Q: The target is a suppressor of fused domain protein from Streptosporangiales.

Target sequence: MYVTVGASAVGGCEFFLLSPYESRVHAETLAVVSHFNSERKGELDVGSTLNMGRPWMSGSQMDHLLVSLPYPYGPDLENAYVGGRRVRFLWLLPVYGKEVDLIKNHSLEEFESRMDECEPDILSLDRPAVC

Starting nanobody, numbered sequentially: QVQLQESGGGLVQAGGSLRLSCAKSGRTGYTRAVGWFRQAPGKEREFVAAITGYLRLTNYADSVKGRFTILRDKGMNTAYLQMNSLEPEDTAVYYCAAEVYSPGGSRGLEFWGQGTQVTVSS

Here is the predicted structure of the unmutated complex.
């Protein structure tokens, strides 16, 4: 697991990324997301999507991120307290551009329902798109 | 607005089984989870089980682990509680609850059904 530190001081939440592979690109991705959110005064929330302009990892076609609830770790991570201040940890899920379109045209719940039905390996670099 | 309607309660002998259903209607925001709580006479309402809208992650109170199973349909429109090996201590009013995510906050909006009575006789 890769996680930001201190992003919540400016943007109101921390972010984490799950990968089966070690890569410096994950730390770079977290830094970009944190910077983007801080410039937008904490605009990112559950259901937000980001176009990274590049794949989340080499060998992947997924070039977008979805801001999700921390389902793999549960509500304790969503509602952590640091220094007496509530800090939310939100999950960055790599997604395809056409899945961003699905989320925007339908809903986050529709996207998640299709993901559950297909049961893809969500940690895979090249999982099939659910469109 | 989310509206919840429980069904399937009733009287059952100890060691028996019962399946509760919770029908969710209406649409509001992002439904994060659906779950079951219960309240026995003279006691506080207690958590029984929950299932998430994504990944179908389940959580159970220790007192029901191995005996109760929570299930839901694909669209989160119906949740179920399969209760096996029922004991008189399981006698309570069972409430369905849904949590809808509130933008910008950790606090979800909670919606509750009116409850269904489960009575387990010796």
């Amino acid at each position: 697991m890769y996680v930001t530190v201190g992003a919540s001081a400016v943007g109101g939440c921390e972010f984490f990324l799950l990968s089966p592979y070690e890569s410096r690109v994950h730390a770079e991705t977290l830094a970009v997301v944190s910077h983007f959110n801080s410039e937008r005064k904490g605009e990112l929330d559950v259901g937000s999507t980001l176009n990274m302009g590049r794949p989340w990892m080499s060998g992947s076609q997924m070039d977008h991120l979805l801001v999700s609830l921390p389902y793999p770790y549960g509500p304790d991570l969503e509602n952590a307290y640091v220094g007496g201040r509530r800090v939310r940890f939100l999950w960055l899920l790599p997604v395809y551009g056409k899945e961003v379109d699905l989320i925007k045209n339908h809903s986050l719940e529709e996207f998640e329902s299709r993901m559950d039905e297909c049961e893809p390996d969500i940690l895979s670099l090249d999982r099939p798109a659910v469109c | 607005q989310v509206q919840l309607q429980e069904s399937g309660g009733g009287l059952v002998q100890a060691g028996g089984s019962l399946r509760l259903s919770c029908a969710k209607s209406g649409r509001t925001g992002y439904t994060r989870a659906v779950g079951w709580f219960r309240q026995a006479p003279g006691k506080e309402r207690e958590f029984v089980a929950a299932i998430t809208g994504y990944l179908r992650l389940t959580n159970y109170a220790d007192s029901v682990k191995g005996r109760f199973t929570i299930l839901r349909d694909k669209g989160m429109n119906t949740a179920y509680l399969q209760m096996n090996s029922l004991e008189p201590e399981d006698t309570a009013v069972y409430y369905c609850a849904a949590e809808v995510y509130s933008p910008g906050g950790s606090r979800g909006l909670e919606f509750w059904g009116q409850g269904t009575q489960v009575t387990v006789s010796s």

A: All structures and binding effects here are computed, not measured.

Q: What do R32->K and T52->Y do to the nanobody?

A: Predicted affinity increases, making this candidate the current lead. In CDR1, K32 keeps the packing against target L69 and adds P75, but gives up arginine's salt bridge to E78. In CDR2, position 52 moves from target Y71 to P75, plausibly because a ring sits well against proline. Binder Y30 loses its packing on Y71, while R56 gains contacts with target D116 and E119. Neither substitution can be credited alone.

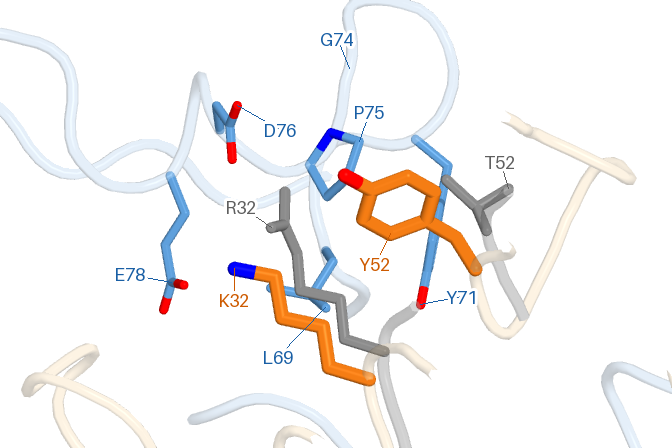
R32->K and T52->Y near target L69, Y71, P75 and E78, with old side chains gray, new ones orange and target residues blue. Throughout, dashed lines are the polar contacts of just the one model drawn; the text follows the consensus of the predictions, so the two can differ.

Q: And Y54->W, L55->F and P103->L?

A: Computed binding goes down sharply. W54 keeps tyrosine's packing partners, and F55 adds target W91 and I122 but loses a backbone hydrogen bond to D116. In CDR3, L103 loses proline's faint contact with target D45. The pose shifts, loosening binder K32, R56 and L57, so the larger rings may fit only at their neighbors' expense.

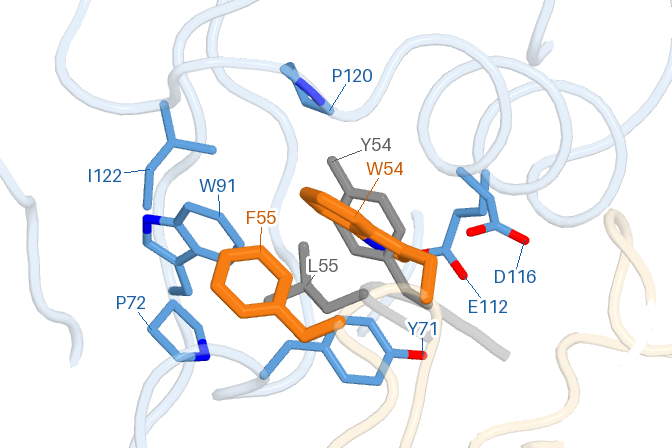
Y54->W and L55->F beside target Y71, P72, W91 and I122.

Q: How do Y52->S and L57->Y fare in CDR2?

A: The candidate underperforms badly in silico, with no reliable pose. In the current lead, these positions rest on target P75 and Y71, respectively. Serine may be too small to replace the ring, and tyrosine too bulky to replace leucine.

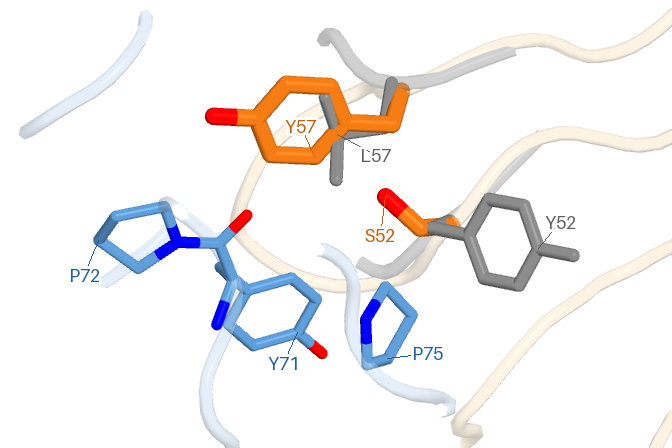
Y52->S and L57->Y on the lead's pose, near target Y71, P72 and P75.

Q: What about G29->R, K32->Y and G105->I?

A: Predicted affinity decreases steeply, and the complex becomes uncertain. Binder G29 grazes target E109, K32 lies against L69 and P75, and the G105 backbone hydrogen-bonds to N79 and R86. Replacing two glycines could strain the loops, while tyrosine removes a positive charge near an acidic surface.

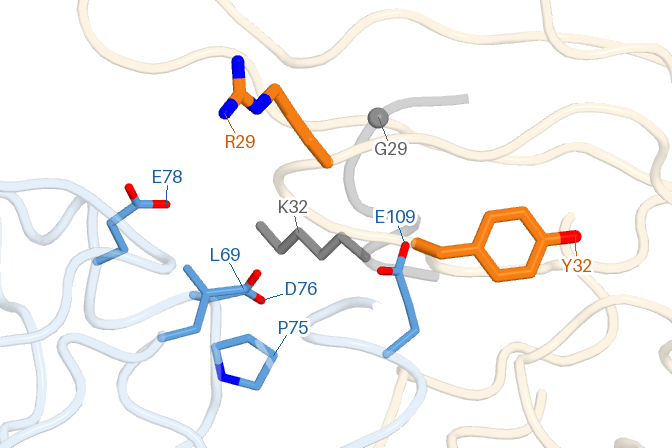
K32->Y and G29->R on the lead's pose, near target L69, P75, E78 and E109.

Q: What follows from Y30->F, Y101->L and G105->P?

A: Computed binding goes up, and this becomes the current lead, in a shifted pose. Without its hydroxyl, F30 loses hydrogen bonds to target Y71 and E112 and lies along the helix at E109, E112, S113 and D116. L101 leaves tyrosine's hydrogen-bond partners, target D45, E78 and R88, to pack against L108 and E109. P105 trades its backbone bonds for packing on target D45.

Binder Y52 gains target Y71, G74 and a hydrogen bond to E78, though K32 leaves P75, and L55 and R56 lose backbone-mediated bonds to D116. A better overall fit may outweigh the lost hydrogen bonds, but no single substitution is isolated.

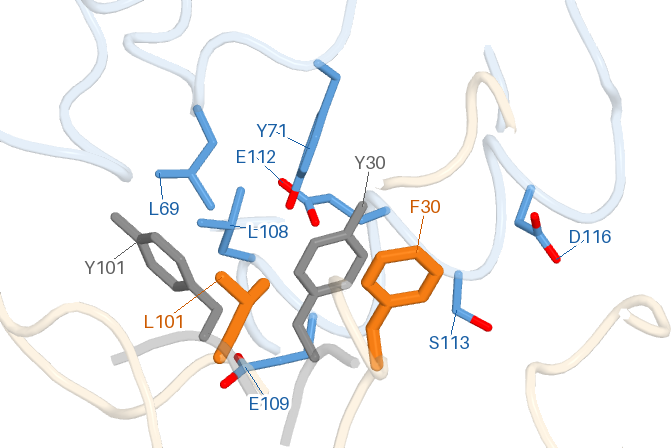
Y30->F and Y101->L, with the old binder laid onto the new pose, near target L108, E109, E112 and S113.

Q: How does the candidate with G29->I, E99->H and G108->L compare?

A: It falls far below the current lead in predicted affinity and has no dependable pose. Binder G29 only brushes target E109, and the two CDR3 positions have no lasting contact. Contacts don't explain this, though altered loop shape might.

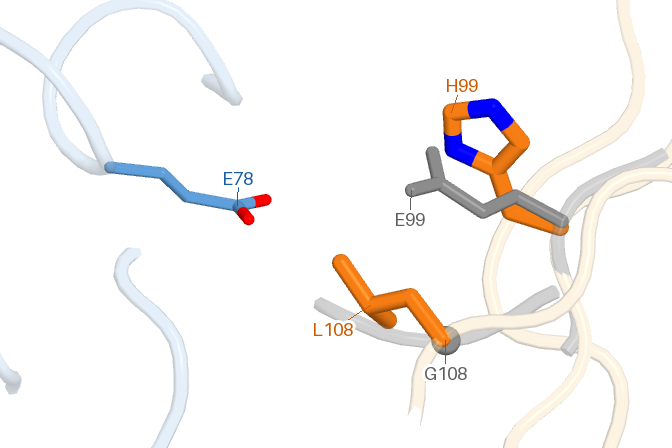
G108->L and E99->H on the lead's pose, with target E78.

Q: And V34->M, L57->I and G108->L?

A: Computed binding goes down a long way. Binder position 34 stays off the interface, 57 moves from target Y73 to P72, and the new leucine at 108 just reaches E78. Binder Y52, K74 and L101 lose packing on target E78, E119 and L108, respectively, suggesting that modest changes can disturb the wider fit.

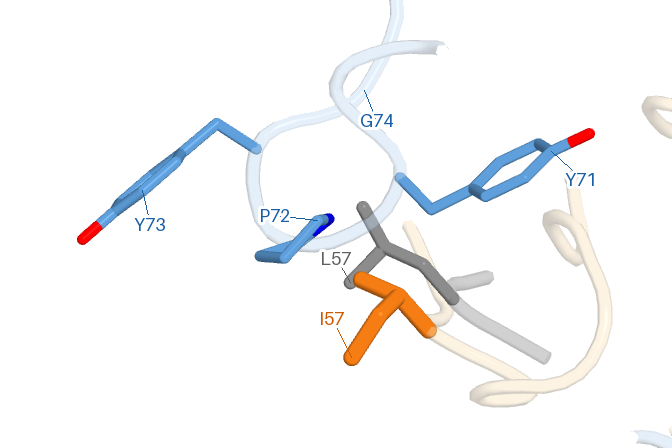
L57->I beside target Y71, P72, Y73 and G74.

Q: What happens with Y52->L, R56->V and L101->I?

A: Predicted affinity decreases greatly, with no trustworthy placement. Leucine cannot supply Y52's hydrogen bond to target E78, and valine cannot form R56's salt bridges to D116 and E119. Isoleucine also reshapes the side chain facing target L108. Any of these could contribute.

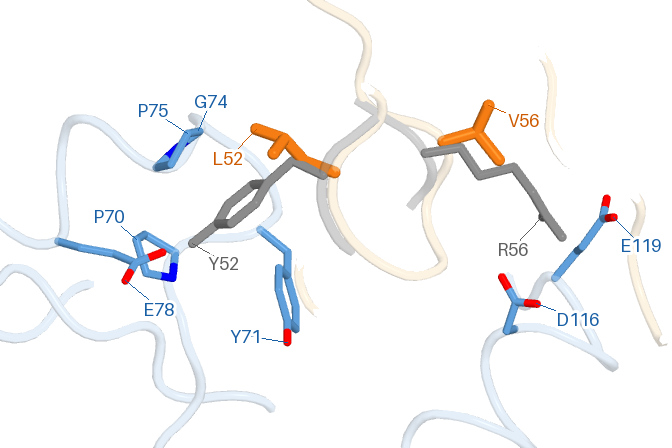
Y52->L and R56->V on the lead's pose, near target Y71, E78, D116 and E119.

Q: What about F30->I, L55->P and L101->I?

A: In silico, this candidate underperforms by a wide margin, and its pose is unresolved. In the current lead, L55 sits among target Y71, P72, W91 and I122, a hydrophobic patch that proline probably fills poorly. Isoleucine, which branches close to the backbone, may not reproduce how F30 and L101 meet the target helix.

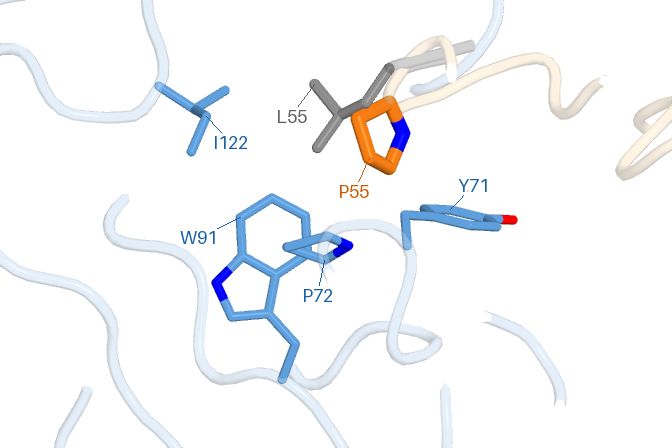
L55->P on the lead's pose, among target Y71, P72, W91 and I122.

Q: How do Y52->R, L55->R and L57->M fare?

A: Computed binding goes down heavily, and the nanobody docks differently. R52 pairs with target E119, R55 forms salt bridges to E109, E112 and D116, and M57 leaves Y73 and only skims D116. Most of CDR2's packing on the target's Y71 to P75 loop is gone. Exposed salt bridges apparently do not make up for it.

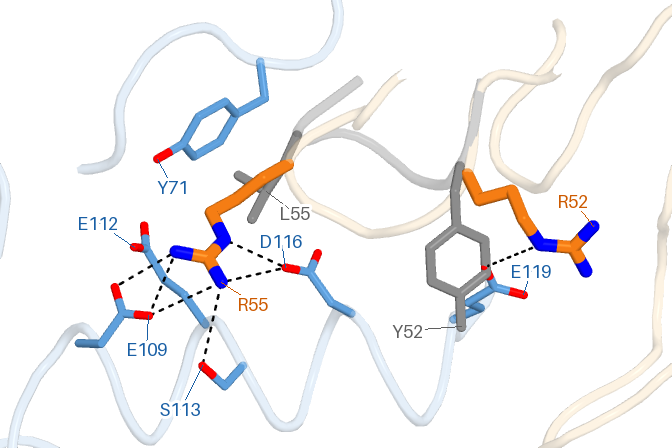
L55->R and Y52->R, with the old binder laid onto the new pose, near target E109, E112, D116 and E119.

Q: And Y54->I with L101->F?

A: A large decrease in predicted affinity follows, without a credible pose. Binder Y54 spans target Y71, E112, M115 and D116, a reach isoleucine probably lacks. Phenylalanine at 101 may also crowd target L108 and E109.

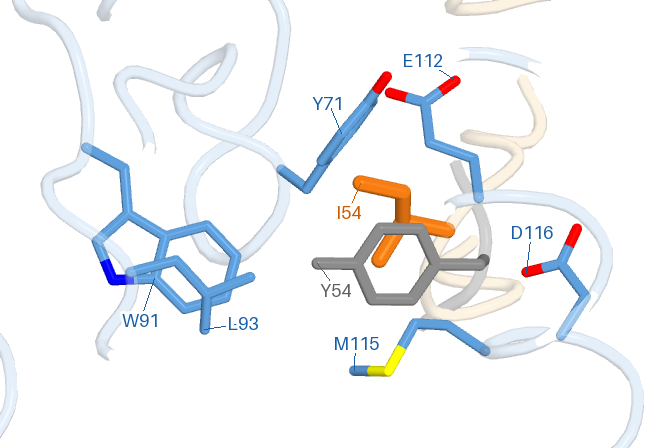
Y54->I near target Y71, W91, E112, M115 and D116.

Q: What do G29->N, Y52->L and P105->Y do?

A: The candidate strongly underperforms in silico and finds no convincing pose. It lacks the ring that covers target Y71, G74 and P75, and swaps the compact proline against D45 for a bulky residue. Asparagine may also restrict CDR1 near target E109.

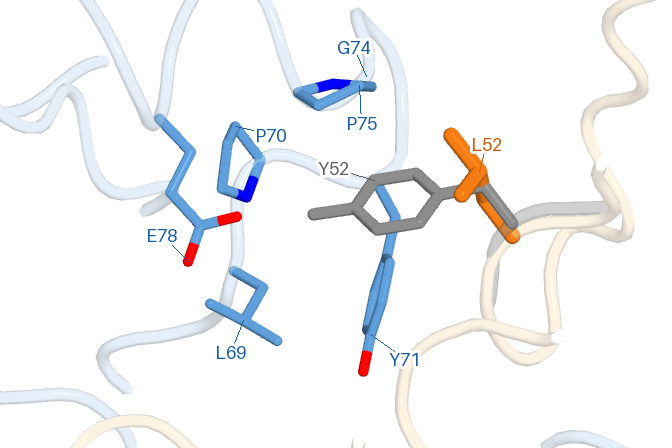
Y52->L beside target Y71, G74, P75 and E78.

Q: How about G53->E and L57->Y?

A: Computed binding goes down markedly, leaving the placement uncertain. Binder G53 lies just against target Y71, where glutamate would add bulk and bring negative charge toward an acidic face. Tyrosine may also overfill L57's spot against target Y73.

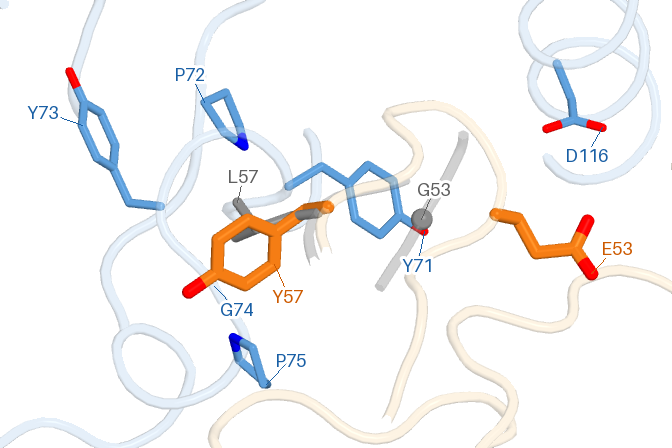
L57->Y and G53->E on the lead's pose, near target Y71, Y73 and D116.

Q: And G53->E paired with Y52->F?

A: Predicted affinity decreases sharply, with no reliable complex. Phenylalanine keeps the ring but lacks the hydroxyl for bonding to target E78. Since G53->E also appears in the previous candidate, this does not show that the hydroxyl is essential.

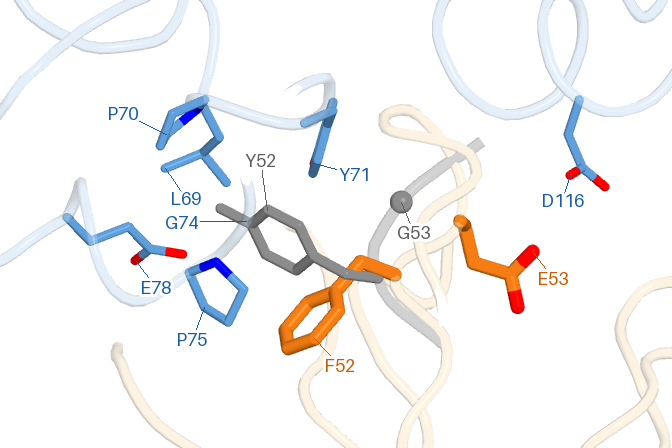
Y52->F and G53->E on the lead's pose, near target Y71, P75 and E78.

Q: What comes of F30->E and Y52->E?

A: Computed binding goes far down, and no pose is well supported. Two packing rings become carboxylates, one facing target E109, E112 and D116, the other facing E78. Charge repulsion and lost packing are both likely causes.

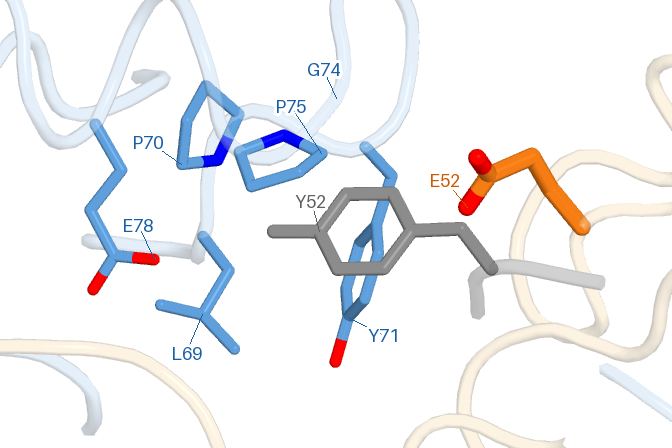
Y52->E near target Y71, G74, P75 and E78.

Q: What about Y54->L, L57->V and P105->L?

A: This candidate underperforms severely in silico, its pose undetermined. Smaller side chains may fall short of target M115 from position 54 and Y73 from position 57. Leucine at 105 also removes proline's backbone constraint beside target D45.

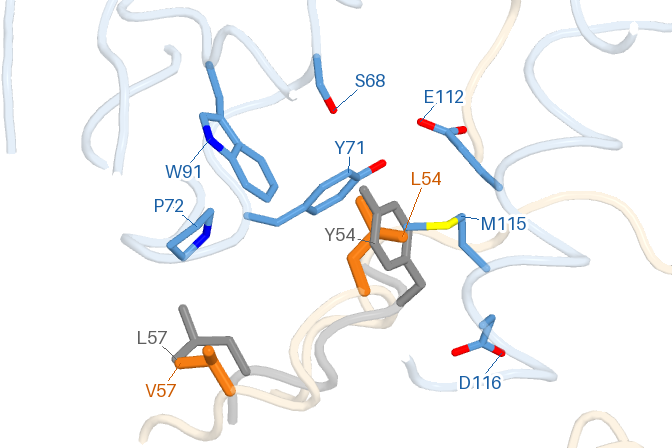
Y54->L and L57->V near target Y71, P72, W91 and M115.

Q: Which design is best overall?

A: The current lead, carrying Y30->F, R32->K, T52->Y, Y101->L and G105->P. Its predicted affinity is far above the starting nanobody's, and its modelled interface is confident.

Final sequence: QVQLQESGGGLVQAGGSLRLSCAKSGRTGFTKAVGWFRQAPGKEREFVAAIYGYLRLTNYADSVKGRFTILRDKGMNTAYLQMNSLEPEDTAVYYCAAEVLSPGPSRGLEFWGQGTQVTVSS

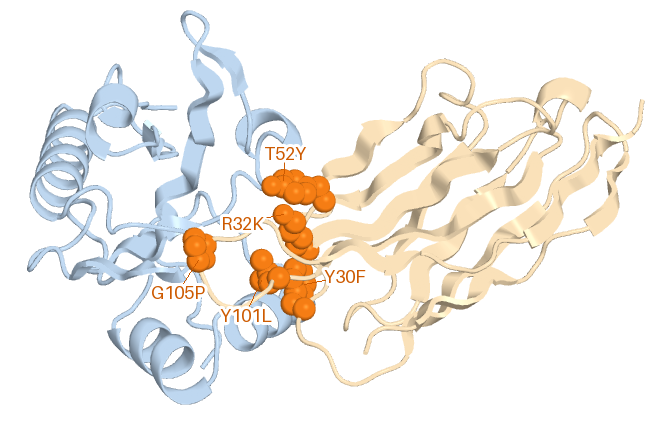
The final complex, target pale blue and binder pale orange, with side chains that differ from the start as orange spheres.

Q: What does this target want from a binder?

A: The predictions favor close packing on the target's Y71 to P75 loop and the helix around E112. In CDR2, that means tyrosines at 52 and 54, glycine between them, and leucines at 55 and 57, with L55 reaching target W91 and I122. Binder F30 and L101 cover the helix, and P105 rests on target D45.

Around this core, they favor positive side chains: binder K32 pairs with target E78, and R56, R72 and K74 engage D116 and E119 between them.

They disfavor acidic residues facing this surface, arginines replacing CDR2's packing residues, resized side chains at 54, 55 and 57, and loss of the glycines at 29, 53 and 108. Because substitutions always come in groups, these preferences are inferences about combinations.